How does a small protein grip a surface that mixes charge and grease? The site on this target, a DUF309 domain-containing protein from Bacillales, sets a glutamate-rich helix beside aromatic and aliphatic side chains, glutamines and a few basic residues. A partner must cover the nonpolar parts while replacing the water it strips from the polar ones.

The target sequence is: MGHSPSGYPPLYVDFLYYFNVKQDYYECHEVLEELWLEEGRERFYQGLLQVAVGLYHFQNGNVGGALKMMRGALDKLSNYPDPVWMGIDLCQVKRRTKEYLEKLEQFQAKPFSFYAFEIQVTDEELRKRVEQRGR

The starting binder, a 91-residue miniprotein, is: DLKFLIPLISGYDIDPDDLELYKRFFKELIKYFKENYDNFSEEEKEALREMIENLKKFIEAAKEGNKEKMDYYIIQFLIAKVELRKVRRRQ

Backbone model:
Amino acid sequence: MGHSPSGYPPLYVDFLYYFNVKQDYYECHEVLEELWLEEGRERFYQGLLQVAVGLYHFQNGNVGGALKMMRGALDKLSNYPDPVWMGIDLCQVKRRTKEYLEKLEQFQAKPFSFYAFEIQVTDEELRKRVEQRGR
Amino acid sequence: DLKFLIPLISGYDIDPDDLELYKRFFKELIKYFKENYDNFSEEEKEALREMIENLKKFIEAAKEGNKEKMDYYIIQFLIAKVELRKVRRRQ
């Protein structure tokens, strides 16, 4: 795991493309599900999957589902303490997910509208591959 | 499409206490299969039958409180679901 010099799995590149460029959280789920199964059910991929599915649920008006997924995502990602992991700013992902979770916990008192966020890709080779995926 | 499966699939945090949720997903999967049957290729039908069979066994394991069987059958269900996705990409 952590395959920066040997190349990132194509499904991981696909995930980042769907998440950052297309904001297509259904496709994020599909590619991460396959990647998760291929990579020994690593909790990192499950955690990212749950971030995307949390956004999917909230985008579709399911506050309870979004809340559950954001909690699950933070639980899984807590197993990865490095601030940069697998070519992304994982600290940023955790922070944005926690911000979402806190707002969702207060939704009845303080409703808010869906907003997207971008995963900051720190590895130049990964960033180029995600950019080229859209061509 | 199979977007109704996202709550089951995305969770993977399997809990026998969610049995009624799993039964609802099973009913939706059966409905999806029946309503679209004539539009599926034979390869798609085979993958969907595997999904249905394994989800049924998952629910039976959940009724028994057998976490090990639940884990086994949810993985078999997901493998079949990924196969369905691959079949659809090939067509």

Nothing here is measured: every structure and outcome is a computed prediction.

The binder meets the target through helix 1, the loop after it and helix 4. Each variant is built on, and compared with, the working design, which is the best found up to that point.

## Variant 1: positions 7 and 79

P7→Y replaces a helix 1 proline resting on target H57, and I79→P a helix 4 residue that grazes target L37. Under these mutations, predicted affinity hardly moves. Y7 finds no lasting partner, and P79 still grazes L37. Neither original side chain seems essential, and the starting binder remains the working design.

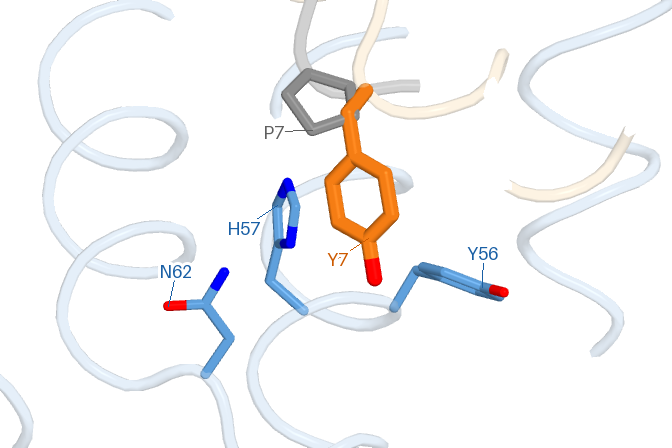
P7→Y near target Y56, H57 and N62, with the old side chain gray, the new one orange and target residues blue. Dashes in these pictures mark polar contacts in a single prediction; a bond that most other predictions lack is treated as absent in the text.

## Variant 2: positions 12, 13 and 85

Y12→F, D13→N and R85→A each remove a polar function. In the loop, Y12 hydrogen-bonds to target E33 and packs against W36, Q46 and L49, while D13 binds target Q50 and K76. On helix 4, R85 pairs with target E34. The model suggests that the mutations leave affinity lower than before. F12 and N13 only brush the target and A85 loses touch, so any of these losses could be responsible.

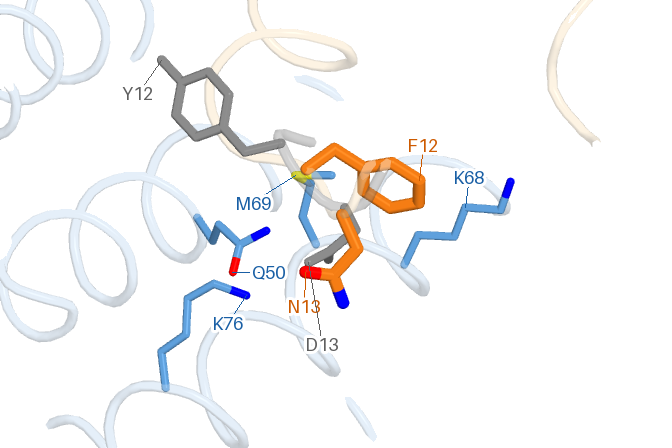
Y12→F and D13→N near target Q50, K68, M69 and K76, with the old binder overlaid on the new pose.

## Variant 3: positions 11, 18 and 82

G11→R changes a loop glycine whose backbone binds target Q46 and Q50. D18→E lengthens the partner of target K68, and V82→S alters a helix 4 valine lying against target E34. This variant is predicted to perform worse than the working design. E18 keeps the salt bridge and S82 hydrogen-bonds to E34, but R11 loses the backbone bonds and approaches K68. Repulsion between these positive charges probably contributes.

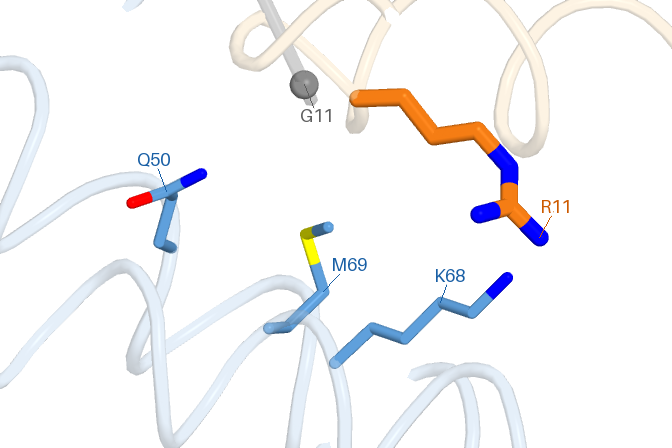
G11→R near target Q50, K68 and M69.

## Variant 4: positions 2, 3 and 81

L2→I and K3→L change residues that respectively skim and pack against target Y26. K81→A removes a helix 4 lysine bridging target E30 and E33. Predicted binding is impaired. L3 makes a backbone hydrogen bond to Y26, while I2 and A81 have no steady contact. Losing a positive charge beside the glutamates is a plausible cost.

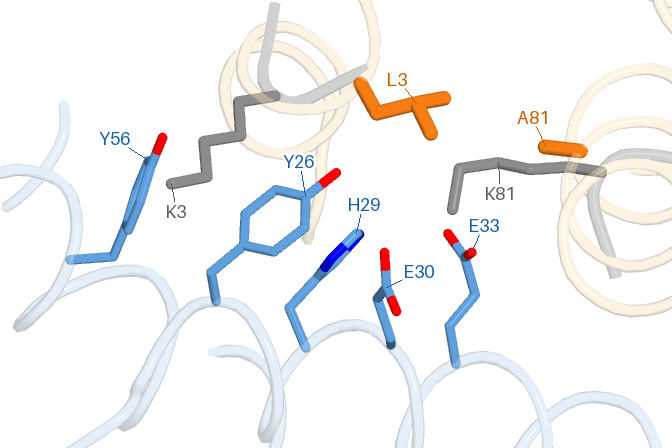
K81→A and K3→L near target Y26, H29, E30, E33 and Y56.

## Variant 5: positions 2 and 13

L2→F enlarges the residue skimming target Y26, and D13→E lengthens the acid that binds target Q50 and K76. Computed affinity stays about level. F2 has no stable contact, but E13 keeps both partners, suggesting that this position tolerates extra length if the carboxylate stays. The working design is unchanged.

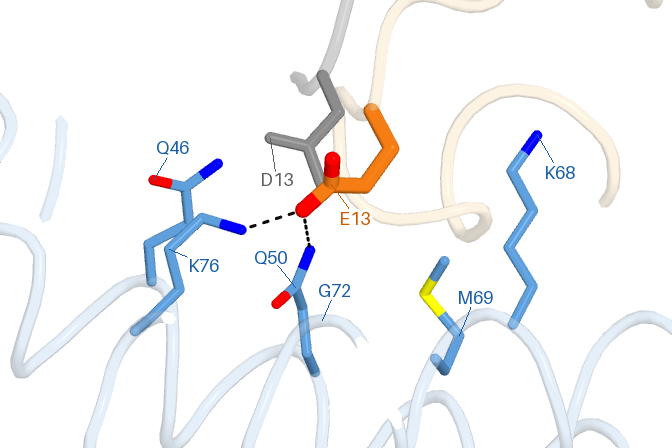
D13→E near target Q46, Q50 and K76.

## Variant 6: positions 6, 9 and 81

I6→Q makes polar a helix 1 residue packed against target Y26 and Y56. I9→V trims a loop residue just touching target E33, and K81→E reverses the charge facing target E30 and E33. The model puts affinity far lower than before. Q6 hydrogen-bonds to target Y26, H29 and E30 but leaves Y56, and V9 loses contact. E81 sits among like charges, whose repulsion probably outweighs the new bonds.

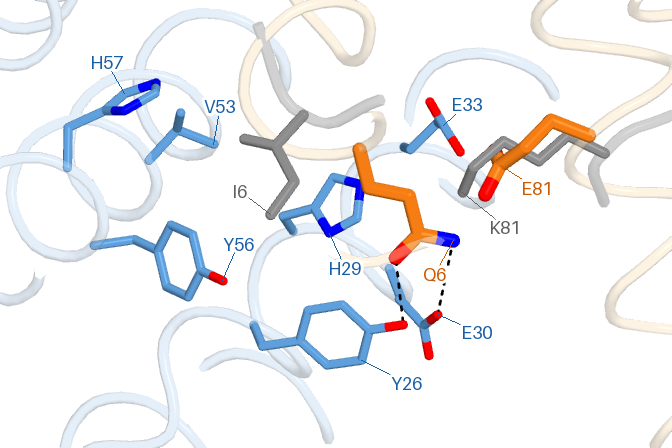
I6→Q and K81→E near target Y26, H29, E30, E33 and Y56.

## Variant 7: positions 6, 9 and 10

I6→V shortens the side chain against target Y26 and Y56. I9→P and S10→P put prolines in the loop, where I9 grazes target E33 and S10 lies against target V53. The variant is predicted to outperform the working design and takes its place.

V6 now fits among target Y26, H29, V53 and Y56. P9 still only grazes E33, but P10 packs against target E33, W36 and L49, with a backbone bond to Q46. Binder Y12 moves over to target H57, K68 and M69. Proline restricts backbone rotation, so a stiffer loop may cooperate with a snugger valine, though their shares cannot be separated.

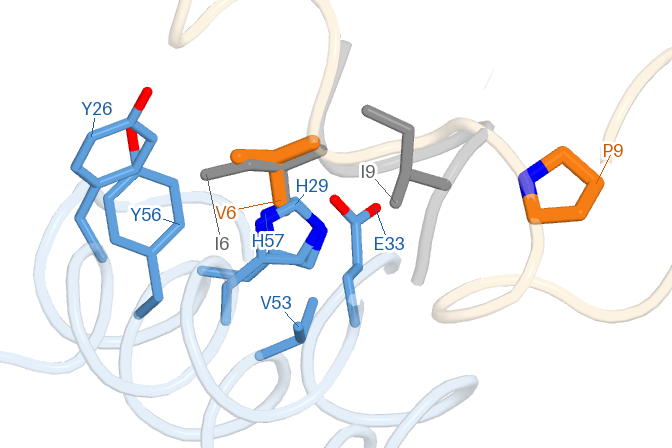
I6→V and I9→P near target Y26, H29, E33, V53 and Y56.

## Variant 8: positions 10, 75 and 82

P10→W enlarges the newly seated proline. On helix 4, I75→Y replaces a residue covering target W36, L37 and R41, and V82→P the valine against target E34. Modelled binding is severely impaired, and the binder shifts. W10 leaves the proline's site, Y75 loses W36 and P82 loses contact. The rings may be too bulky, and proline may distort the helix.

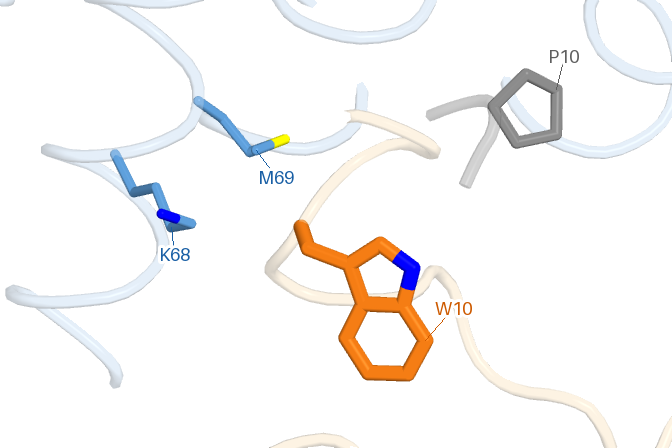
P10→W near target K68 and M69, with the old binder overlaid on the new pose.

## Variant 9: positions 6, 9 and 13

V6→I restores isoleucine at the aromatic patch, and P9→E replaces the proline grazing target E33. D13→L removes an acid now bound to target Q46 and K76. Predicted affinity moves downward. In a shifted pose, I6 has only a backbone bond to target H29, L13 is disengaged and E9 takes over K76. Relocating the salt bridge apparently does not make up for the lost fit.

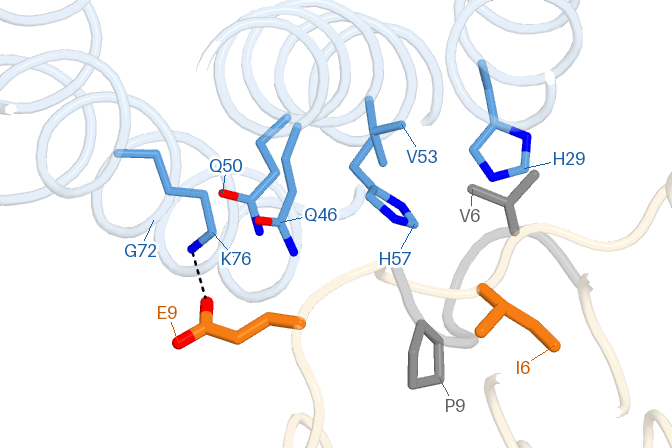
V6→I and P9→E near target H29, V53 and K76.

## Variant 10: positions 3 and 6

K3→F replaces the lysine on target Y26, and V6→I again enlarges the valine among target Y26, H29, V53 and Y56. The model suggests that affinity ends up lower. Neither new side chain holds a contact. Isoleucine packed here in the starting binder, so the preferred size may depend on the neighbouring loop.

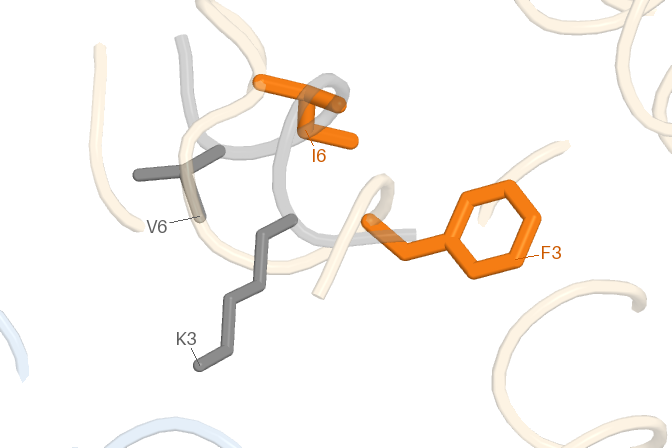
V6→I and K3→F, with the old binder overlaid on the new pose and no target residue near enough to draw.

## Variant 11: positions 3 and 86

K3→E reverses the charge lying on target Y26, and K86→R changes a helix 4 residue just reaching target E34. The variant performs on par with the working design in the prediction and is not kept. E3 still packs against Y26 and hydrogen-bonds to target Y56, while R86 pairs with target E34 and E38. These added bonds may merely replace bonds to water.

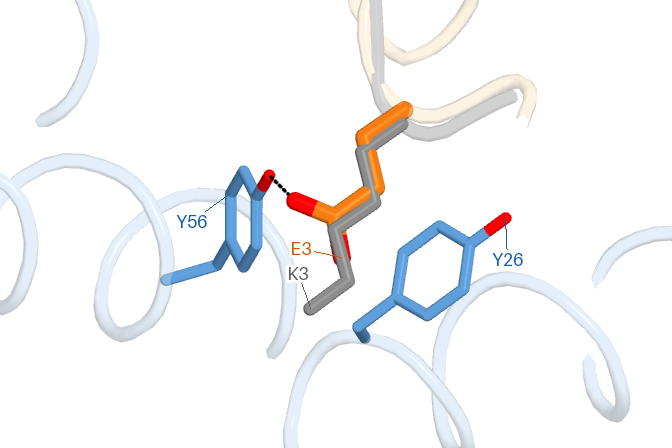
K3→E near target Y26 and Y56.

## Variant 12: positions 9, 12 and 18

P9→N replaces the proline near target E33, and D18→E lengthens the partner of target K68. Y12→F removes the hydroxyl from a tyrosine that hydrogen-bonds to target H57 and packs against H57, K68 and M69. Binding is predicted to be impaired. N9 touches target L49 and E18 keeps its bridge, but F12 disengages. The hydroxyl may help seat the ring, although a looser loop could also explain this.

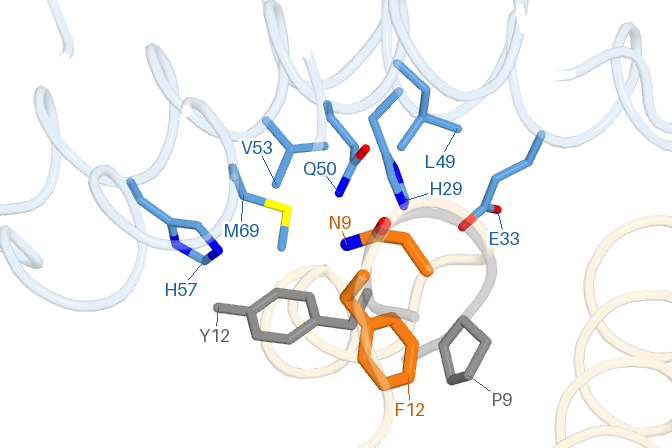
Y12→F and P9→N near target L49, H57 and M69.

## Variant 13: positions 3, 78 and 81

K3→P replaces the lysine on target Y26, and L78→H a helix 4 leucine lightly touching target E33, W36 and L37. K81→E again reverses the charge facing target E30 and E33. Computed affinity drops steeply. P3 loses contact, H78 hydrogen-bonds to E33 and E81 faces both acids. Both variants carrying E81 fare very poorly, which points to repulsion without isolating it.

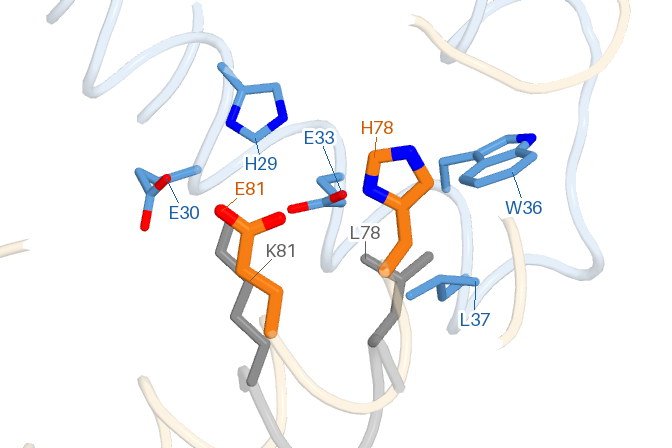
K81→E and L78→H near target E30, E33, W36 and L37.

## Variant 14: positions 7 and 79

P7→D and I79→K introduce charges at positions that only brush target H57 and L37, respectively. The model suggests that they leave affinity higher than before, and this becomes the working design. D7 hydrogen-bonds to target H57 and packs against M69, while binder Y12 gives up H57. A short carboxylate suits a histidine partner and is the visible candidate, but K79, still barely reaching L37, could help through its charge.

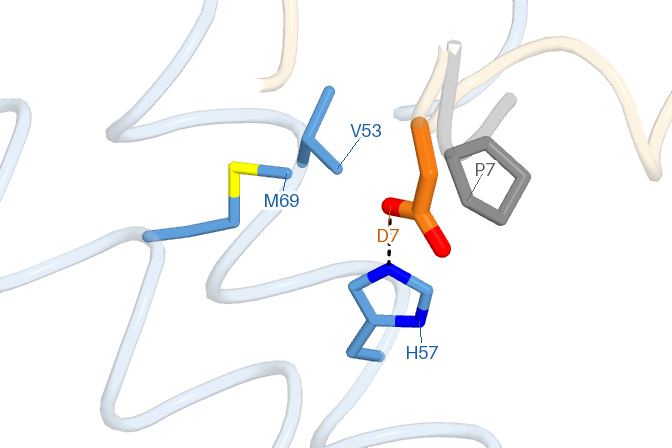
P7→D near target V53, H57 and M69.

## Variant 15: positions 2, 3 and 10

L2→Y and K3→R change the residues beside target Y26. P10→H replaces the proline against target E33, W36 and Q46. The variant is predicted to perform worse than the working design. Y2 makes glancing contact, R3 keeps Y26 and H10 adds a hydrogen bond to E33. Binder Y12, however, leaves target K68 and M69, hinting that proline helps position the rest of the loop.

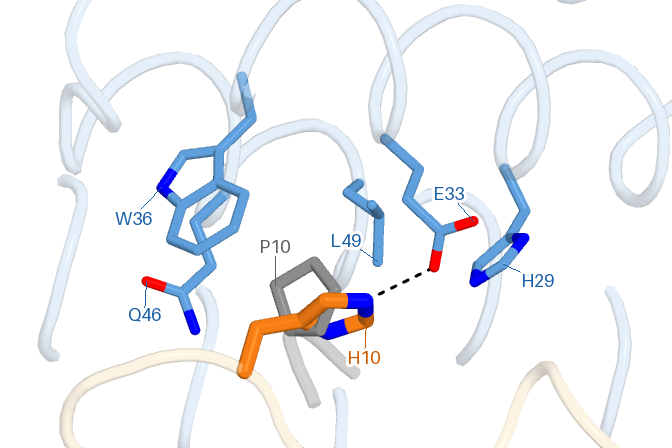
P10→H near target E33, W36 and Q46.

## Variant 16: positions 3 and 85

K3→F changes the residue on target Y26, and R85→N removes an arginine now bridging target E27 and E34. Modelled binding is weakened. F3 keeps Y26, whereas the short, neutral N85 only hydrogen-bonds to target E30. The lost salt bridges are the likelier cause.

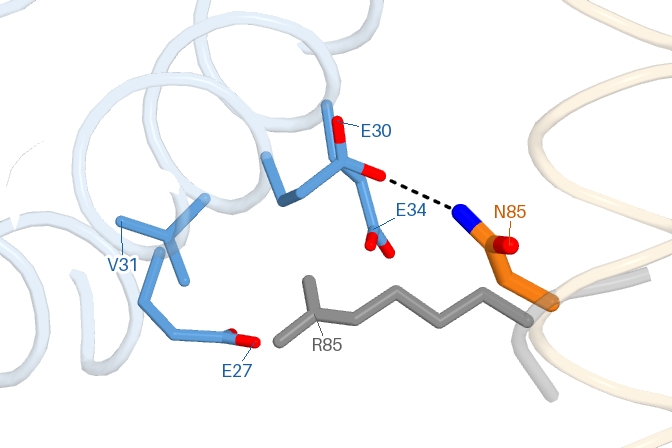
R85→N near target E27, E30 and E34.

## Variant 17: positions 78 and 85

L78→Y enlarges a leucine now packed against target E33, W36 and L37, and R85→Y replaces the arginine between target E27 and E34. Predicted affinity falls sharply. Y78 keeps the leucine's partners, and Y85 hydrogen-bonds to target H29 and E33, but binder D7 loses target H57. Neutral contacts seem a poor substitute for charge here, and the added bulk may disturb the fit elsewhere.

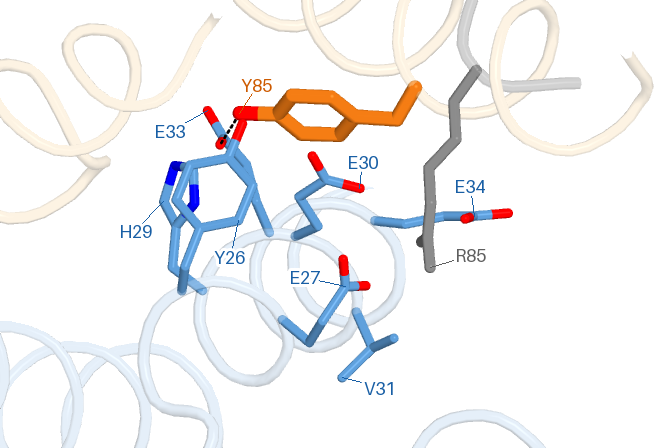
R85→Y near target E27, H29, E30, E33 and E34.

## Variant 18: positions 3, 7 and 10

K3→M changes the residue on target Y26, D7→E lengthens the acid bonded to target H57, and P10→L replaces the proline against target E33, W36 and Q46. The model leaves affinity lower than before. M3 keeps Y26, E7 touches H57 without the hydrogen bond, and L10 packs only against W36. Binder Y12 again leaves target K68 and M69, consistent with a loop that depends on proline for its shape.

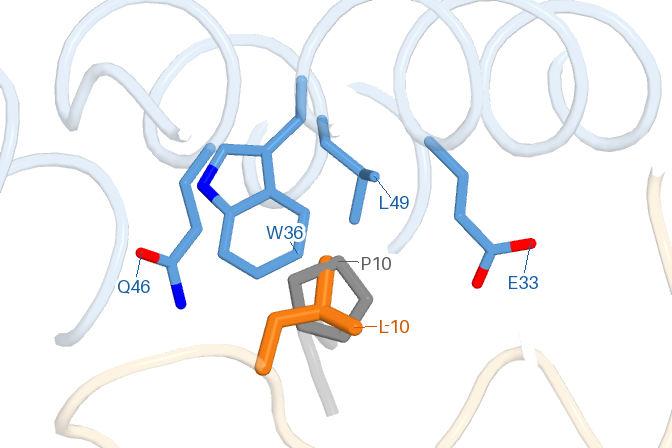
P10→L near target E33, W36, Q46 and L49.

## What the site asks of a binder

The best design is variant 14, carrying I6→V, P7→D, I9→P, S10→P and I79→K. It is predicted to bind far better than the starting binder, with a confidently modelled interface.

Its sequence is: DLKFLVDLPPGYDIDPDDLELYKRFFKELIKYFKENYDNFSEEEKEALREMIENLKKFIEAAKEGNKEKMDYYIIQFLKAKVELRKVRRRQ

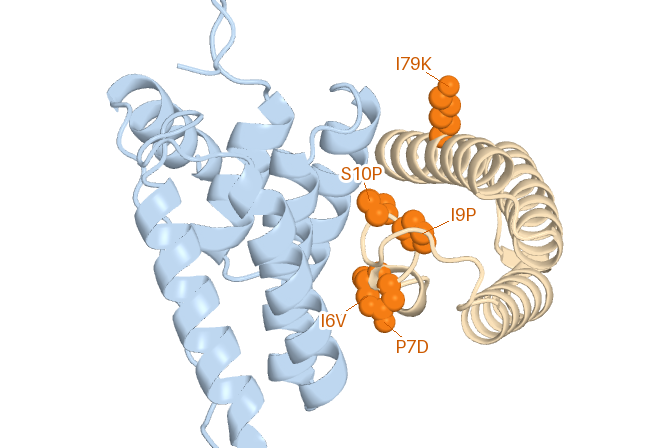
The final complex, with the target pale blue, the binder pale orange and side chains that differ from the start as orange spheres.

Because mutations come in groups, the preferences for single positions are inferences. On helix 4, the predictions favor long, positive side chains at binder positions 81 and 85, facing target E27, E30, E33 and E34. Beside them, aliphatic I75 and L78 cover target W36 and L37, V82 rests on E34, and binder D71 pairs with target R41.

On helix 1, they favor a compact valine at 6 among target Y26, H29, V53 and Y56, and a short acid at 7 for target H57. In the loop, they favor prolines at 9 and 10, glycine at 11 with its backbone bonded to target Q50, tyrosine at 12 against target K68 and M69, and an acid at 13 for target K76.

The predictions argue against an acid at 81, a neutral residue at 85, arginine at 11, and larger side chains at 10 or, with this loop, at 6. Extra hydrogen bonds alone do not rescue a variant that gives up matching charge or close fit.